Q: The target is an aminomethyltransferase folate-binding domain-containing protein from the Rhizobium/Agrobacterium group.

Target sequence: MPAVFLRDRSFIRVAGAEAEPFLHNLITTDLVSLGADEARPGALLTPQGKILFDFMIWRDGSGFLLETDTAQRDGLLKRLTMYRLRAKVDFGVEDIQGVTVAWADKATDGPKDSRFAKAGITLTRTSGQHGDDAETLYDALRIANGVAVSGRDFALQDAFPHDVLLDLNGGLGFRKGCYVGQEVVSRMQHRGTARRRVVIVSGNADLPASGTELTVGSKPVGTLGSTAGSKGLAIVRIDRAGEAMAAGTPIRADDTDVSVSLPAWSGLSFPSQADEASA

Starting 70-residue minibinder: KIKESDFKTKESYRKFEQVKELYKKVSILLKDGIKNEDTKEEFEYFAEALGIYLKNHPEVLKLFIKEIKQ

Structure prediction before any mutation:
């Protein structure tokens, strides 16, 4: 049924004899395992393991397309070009602007978005405009499934890959070669120190504006991002949210009581002191 | 000289290879020279990644130093 055009997306083509090893050794995504019919999220990280640029990536011919927010495109292109060193790769900005996301009866034979595939939803991405359904339909779908968007749900150079579920949605390779920021990401994974996660927020009324702090009493728990009526996304301290849930203490966005849930497909649960005591 | 079989685990070998990769990038930049703001930023990016890695893995540092001295 829906085919939604997202106009603020741009594409960088990465081609050449060394395109795969170049990208594979720089970004979070495992490109060796990237199937011909899928699109995966990924990021270029700071050395401290924070997301510097984020994108979707899929195969195109013998190379790759990086789909990113148009505001990020020139910066990402500059960084890839600077990091080329002596690699035999070529970069090009595609003339086509925007991406069409389509699901259900409108899904195409284009690459399937792994973030939605984890939720059991076939959502395809195709460059250019191939639909005119309302963007609010896509917002509702991605909010319901915990799919965060940079700028709306998290800030670049602040969020870690785990915050936005890259460890679970196909965006991180843990058994691949080198990429920058890998040491920090790997330690977070193996030590279980990923304390922040995107959650689905449900209010008893329309949610307040994006950027509103979520609190338990006066204690901050997270920050509201994208909203669609009484539903939204927030990156939260899952330890703090878990404590509140176990104690029966309300979580609030301004004056609105909210509940939070981790995406069902993620397999994650909120930690609690009651669960620890019963072990 | 130093081979995968010299390591107890595949993870230890991967960490050693990662350090070598980062050092190679930093070495090329130092040899070619820091000529402008772009190459300075590139150097700082990879050098900081290498530093974080070596700080957290001193055992890898010892093996790496032995390899580059040969």
């Amino acid at each position: 049924m829906p085919a939604v055009f997202l106009r603020d997306r741009s594409f960088i083509r990465v081609a050449g004899a060394e395109a795969e090893p170049f990208l594979h050794n720089l970004i979070t995504t495992d490109l060796v395992s990237l199937g011909a019919d899928e699109a995966r999220p990924g990021a270029l990280l700071t050395p401290q393991g924070k997301i510097l640029f984020d994108f979707m990536i899929w195969r195109d011919g013998s190379g790759f397309l990086l789909e990113t927010d148009t505001a990020q495109r020139d910066g990402l292109l500059k960084r890839l070009t600077m990091y080329r060193l002596r690699a035999k790769v070529d970069f090009g900005v595609e003339d086509i602007q925007g991406v069409t996301v389509a699901w259900a009866d409108k899904a195409t034979d284009g690459p399937k978005d792994s973030r939605f595939a984890k939720a059991g939803i076939t959502l395809t991405r195709t460059s250019g405009q191939h639909g005119d359904d309302a963007e609010t339909l896509y917002d509702a779908l991605r909010i319901a499934n915990g799919v965060a968007v940079s700028g709306r749900d998290f800030a670049l150079q602040d969020a870690f890959p785990h915050d936005v579920l890259l460890d679970l949605n196909g965006g991180l390779g843990f058994r691949k070669g080198c990429y920058v920021g890998q040491e920090v990401v790997s330690r977070m994974q193996h030590r279980g120190t990923a304390r922040r996660r995107v959650v689905i927020v449900s209010g008893n009324a329309d949610l307040p504006a994006s950027g509103t702090e979520l609190t338990v009493g006066s204690k901050p728990v997270g920050t509201l991002g994208s909203t669609a009526g009484s539903k939204g996304l927030a990156i939260v301290r899952i330890d703090r949210a878990g404590e509140a849930m176990a104690a029966g203490t309300p979580i609030r966005a301004d004056d609105t009581d909210v509940s939070v849930s981790l995406p069902a497909w993620s397999g994650l649960s909120f930690p609690s002191q009651a669960d620890e005591a019963s072990a | 000289k130093i081979k995968e079989s010299d390591f107890k685990t595949k993870e230890s070998y991967r960490k050693f290879e990662q350090v070598k990769e980062l050092y190679k990038k930093v070495s090329i930049l130092l040899k070619d020279g820091i000529k402008n703001e772009d190459t300075k930023e590139e150097f700082e990016y990879f050098a900081e990644a290498l530093g974080i890695y070596l700080k957290n893995h001193p055992e890898v540092l010892k093996l790496f130093i032995k390899e580059i001295k040969q």

How does this design sit on the target?

A: The complexes are modeled, so every structure and binding outcome here is a prediction, not a measurement. The binder's helix 1 runs from the target's C178 loop to target L85 and R86. Helix 2 lies across target M82, Y83, P47, V180 and E183, with salt bridges to K78 and R79.

Q: Binder L29, in helix 1, rests against target L85. What does L29F do?

A: The mutant comes out behind in the prediction. It has no reliable pose, so contacts cannot explain why.

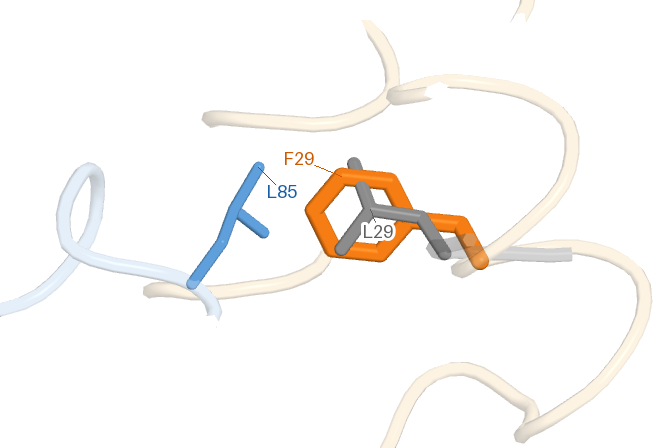
L29F is overlaid on the earlier pose beside target L85, with the old side chain gray, the new one orange and target residues blue. The close-ups each come from a single predicted structure, whose polar contacts are dashed; a bond that most other predictions lack is treated as absent in the text.

Q: Binder E42, in helix 2, lies against target M82, Y83 and L85. What about E42D?

A: It falls behind the start, with an uncertain placement. Aspartate keeps the charge but is one carbon shorter, perhaps offering too little nonpolar surface to this patch.

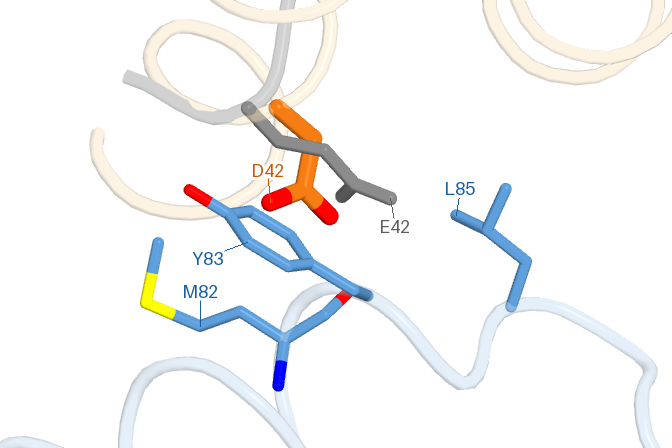
E42D is shown with target M82, Y83 and L85.

Q: Binder Y45, in helix 2, hydrogen-bonds to the target's L45 backbone and nestles among T46, P47, Y83 and V180. How does Y45D fare?

A: The prediction puts it behind and settles on no clear pose. A short, charged side chain probably cannot fill the ring's place.

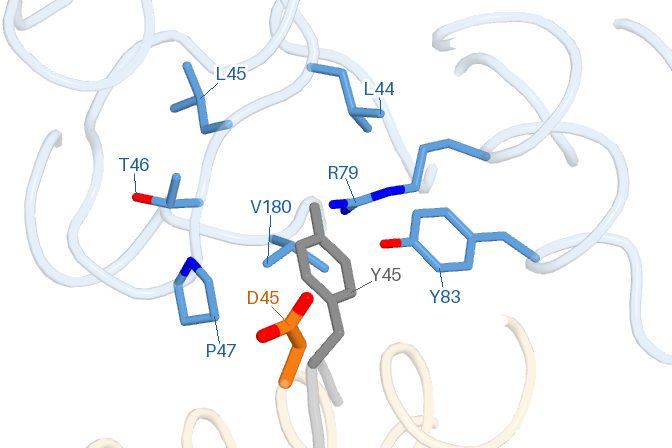
Y45D is overlaid on the earlier pose near target L45, P47, Y83 and V180.

Q: Binder Q18, in helix 1, touches target C178 and hydrogen-bonds to Q182. And Q18F?

A: It comes out far ahead and becomes the working design. F18 meets target N25, C178, Y179 and V180, and covering this largely nonpolar surface likely outweighs the lost hydrogen bond. Elsewhere, binder K25 gains a hydrogen bond to the target's Y83 backbone and binder A49 reaches target P47, while binder L22 and F46 lose touch with target C178 and V180, respectively.

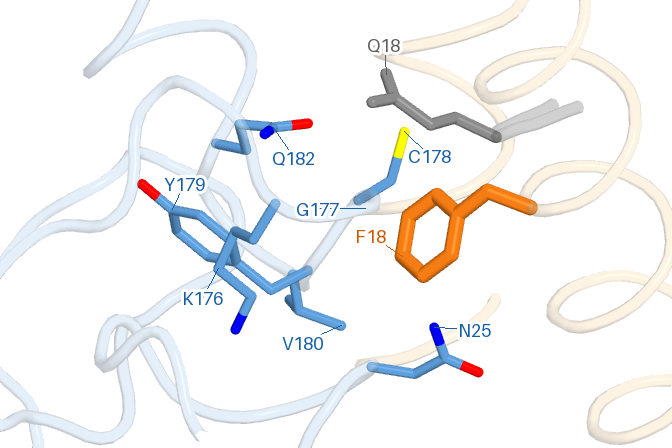
Q18F is shown with target N25, C178, Y179, V180 and Q182.

Q: Binder E42 now touches target M82 and Y83. What happens with E42K?

A: This mutant trails the working design. K42 keeps both contacts and hydrogen-bonds to the target's M82 backbone, but binder K25 loses its bond to target Y83. The two lysines may compete for the same stretch of backbone.

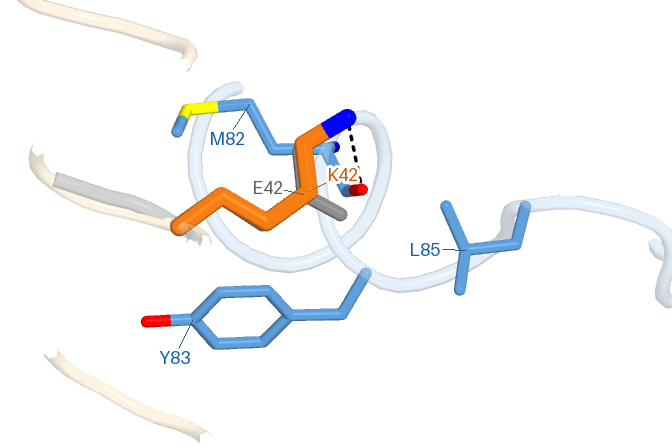
E42K appears beside target M82, Y83 and L85.

Q: What about Y45L, where the binder's tyrosine bonds to the target's L45 backbone and contacts T46, P47, Y83 and V180?

A: It lands far behind, without a dependable pose. Leucine is hydrophobic but has neither ring nor hydroxyl, suggesting that nonpolar character alone is insufficient.

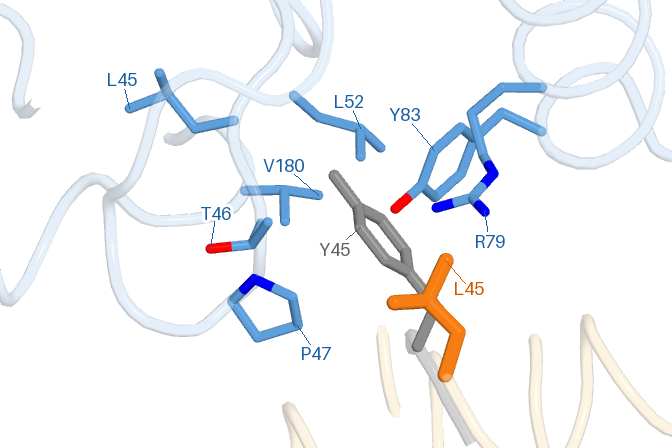
Y45L appears among target L45, T46, P47, Y83 and V180.

Q: And E42W, replacing the binder's glutamate against target M82 and Y83?

A: The prediction is about level, so glutamate stays. W42 touches both residues plus target L85, so there seems to be room for bulk but little reward.

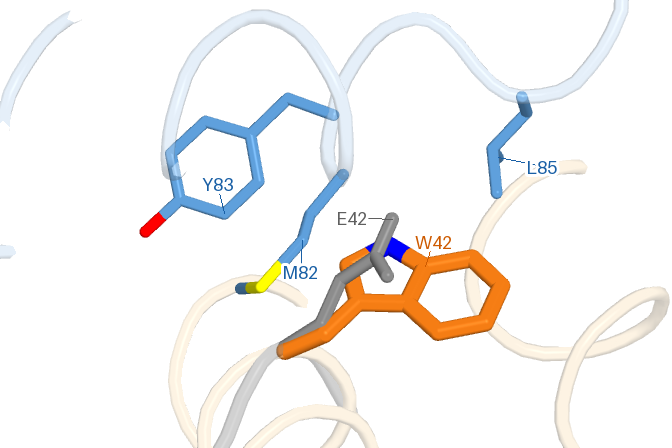
E42W is drawn with target M82, Y83 and L85.

Q: Binder K25, in helix 1, leans on target L85 and bonds to the Y83 backbone. How does K25F compare?

A: It comes out behind. F25 contacts target Y83 and L85 but cannot make the hydrogen bond, a likely cost. Binder E42 and Y45 also lose contact with target Y83, and binder I28 with target R86, although binder K15 picks up target C178.

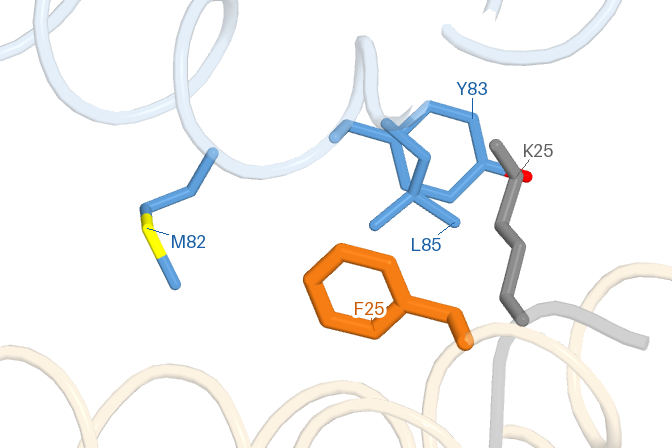
K25F is shown near target M82, Y83 and L85.

Q: Binder K15, in helix 1, forms a salt bridge with target E183. What does K15N do?

A: It makes little predicted difference and is not kept. N15 only grazes target C178, which suggests the salt bridge contributes little.

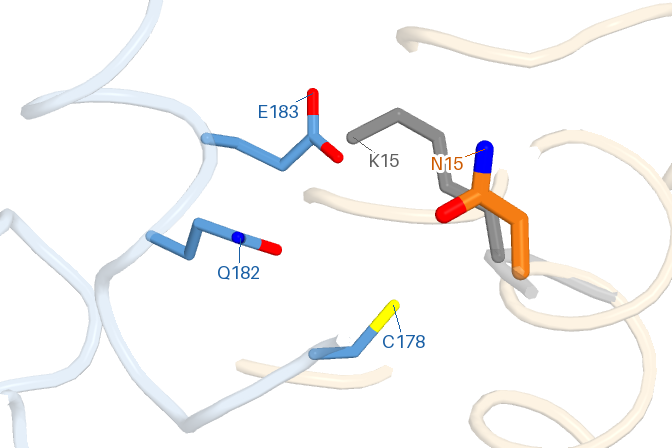
K15N appears with target C178, Q182 and E183.

Q: Binder A49, in helix 2, sits against target P47 and V180. What about A49N?

A: The mutant falls behind, although N49 retains both contacts and adds a hydrogen bond to the target's G181 backbone. Fitting a larger, polar group there may cost more than the bond returns.

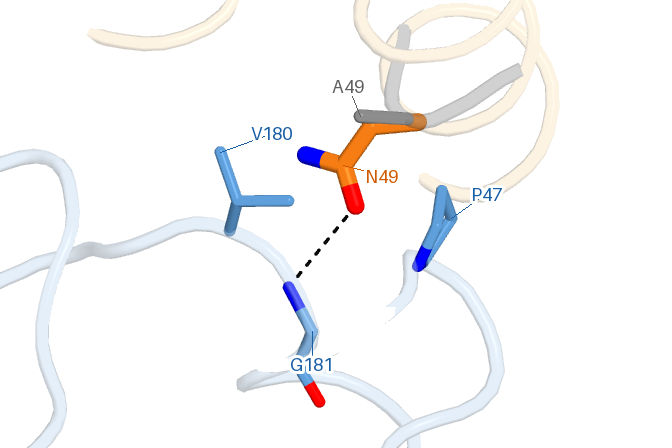
A49N is drawn beside target P47, V180 and G181.

Q: And A49R, at that same contact with target P47 and V180?

A: That puts the design far behind, with no trustworthy placement. Together with asparagine, the long, charged arginine suggests a snug site suited to something small and nonpolar.

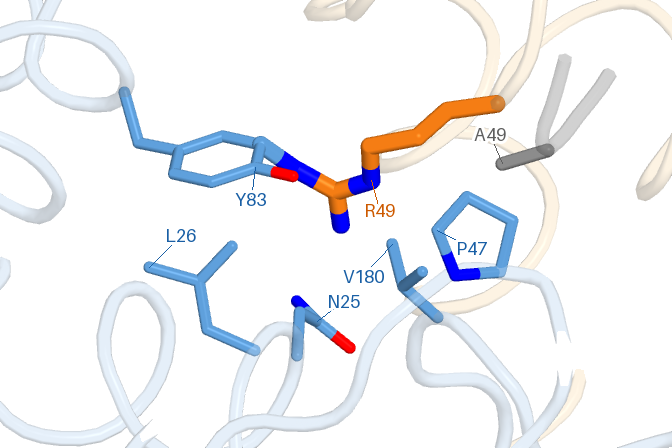
A49R is shown with target N25, L26, P47, Y83 and V180.

Q: Binder F18 covers target N25, C178, Y179 and V180. How does F18V fare?

A: It comes out far behind in the prediction, and its pose is unresolved. Valine is probably too short to span the surface the ring covers.

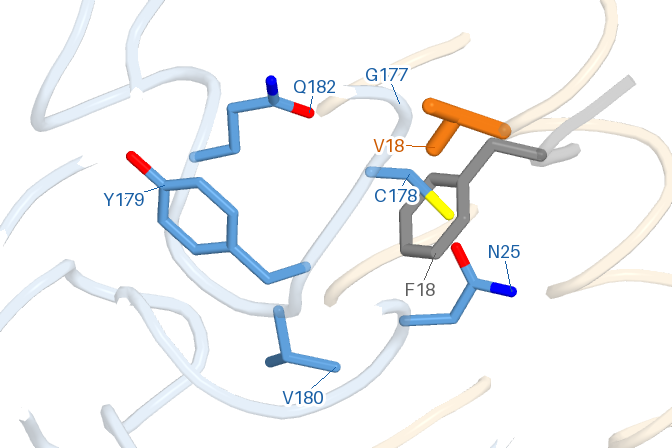
F18V appears near target N25, C178, Y179 and V180.

Q: Binder E21, in helix 1, has no consistent contact with the target. What happens with E21W?

A: This mutant comes out ahead, so W21 joins F18 in the working design. The tryptophan reaches target N25 and L26, likely extending the packed surface beside binder F18. Binder K25 also gains a hydrogen bond to the target's R84 backbone.

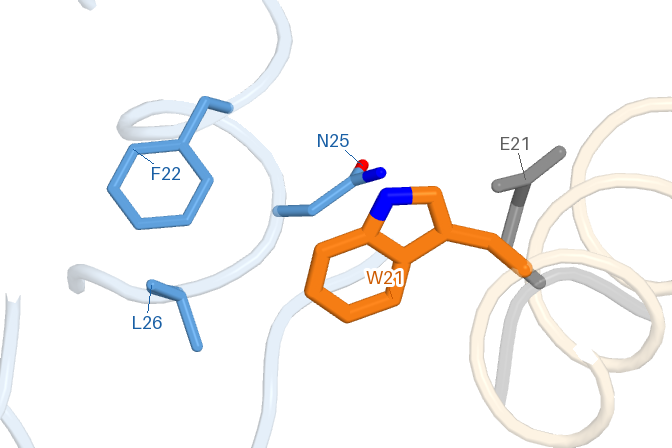
E21W is shown beside target F22, N25 and L26.

Q: Binder Y45 still bonds to the target's L45 backbone amid T46, P47, Y83 and V180. What about Y45I?

A: The prediction places it far behind, with no settled pose. Like aspartate and leucine, isoleucine probably lacks the needed shape and reach, though these replacements do not separate the ring's contribution from the hydroxyl's.

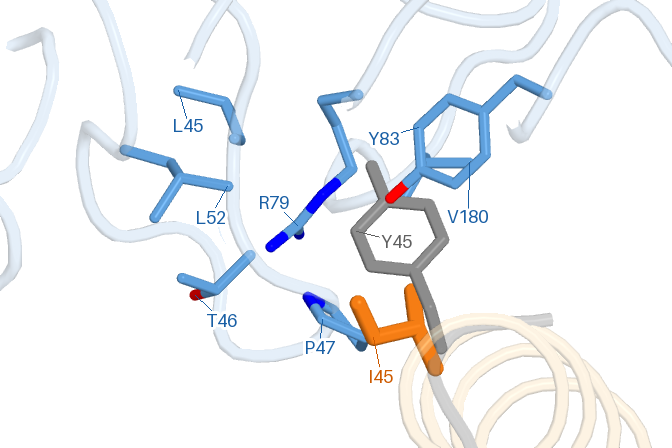
Y45I is drawn among target L45, T46, P47, Y83 and V180.

Q: Binder I28, in helix 1, touches target L85 and R86. And I28Y?

A: It finishes roughly even, and isoleucine stays. Y28 touches only target L85. The binder also loses the K25 bond to target R84, the L29 contact with target L85 and the D32 salt bridge to target R86. The contacts do not explain why these losses are tolerated.

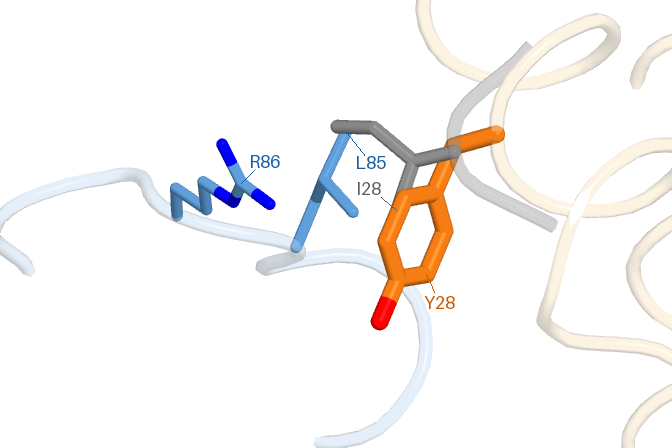
I28Y appears with target L85 and R86.

Q: Binder D38, in helix 2, forms a salt bridge with target K78 and touches M82. How does D38Y compare?

A: It drops behind the working design. Y38 rests on target L85 instead, which probably fails to make up for the lost charge pair.

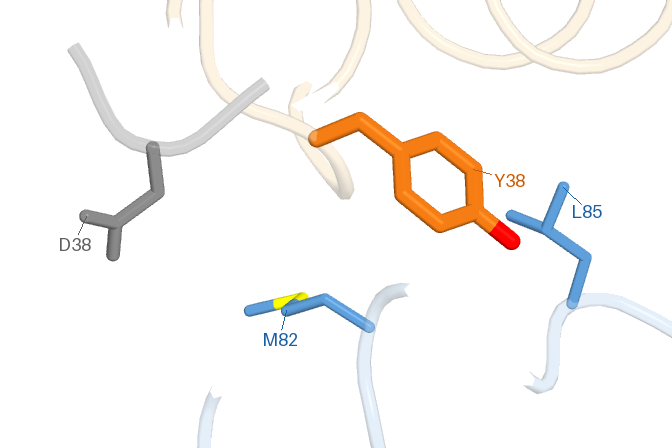
D38Y is shown near target M82 and L85, with the old binder overlaid on the new pose.

Q: In the working design, binder E42 contacts target M82, Y83 and L85. What does E42T do?

A: It comes out ahead in the prediction and is kept. T42 touches target Y83 and L85, binder F46 gains contact with target L85, and binder E41 loses its packing against target R79 while keeping the salt bridge. A compact, uncharged residue may suit this nonpolar patch, consistent with aspartate and lysine falling behind and tryptophan staying level in earlier designs.

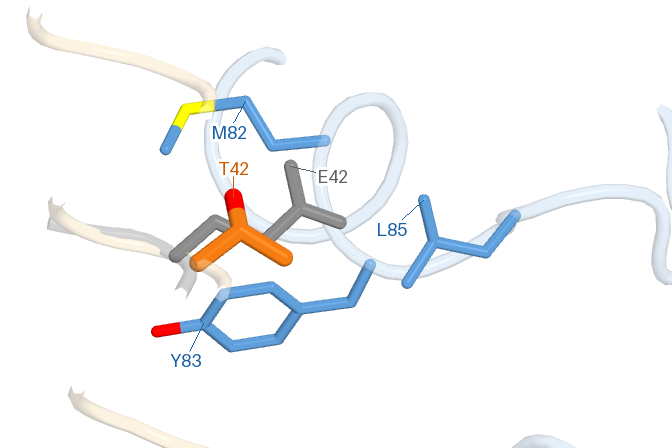
E42T is drawn beside target M82, Y83 and L85.

Q: Which design stands best overall?

A: Q18F+E21W+E42T, which comes out far ahead of the start and has a confidently predicted interface.

Its sequence: KIKESDFKTKESYRKFEFVKWLYKKVSILLKDGIKNEDTKETFEYFAEALGIYLKNHPEVLKLFIKEIKQ

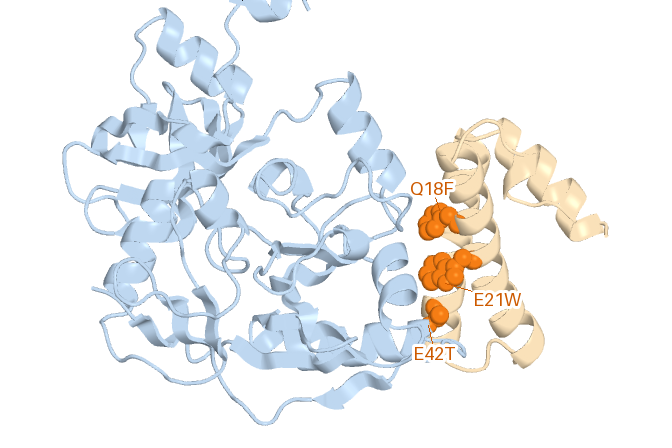
The whole final complex shows the target in pale blue and the binder in pale orange, with the Q18F+E21W+E42T side chains as orange spheres.

Q: What does this target want from a binder?

A: On binder helix 1, the predictions favor phenylalanine at 18 against target C178, Y179 and V180, and tryptophan at 21 over target N25 and L26. They also favor lysine at 25, bonding to the target's Y83 and R84 backbone, and leucine over phenylalanine at 29.

On helix 2, they favor tyrosine at 45, which combines ring packing with a bond to the target's backbone, and a small alanine at 49 against target P47 and V180. Threonine is preferred at 42, beside target Y83 and L85, and aspartate at 38, opposite target K78.

They disfavor a charged residue at binder position 42 and trading the polar contacts at 25 or 38 for aromatic rings. Above all, they argue against shrinking 18 to valine, putting an aliphatic residue at 45, or placing arginine at 49.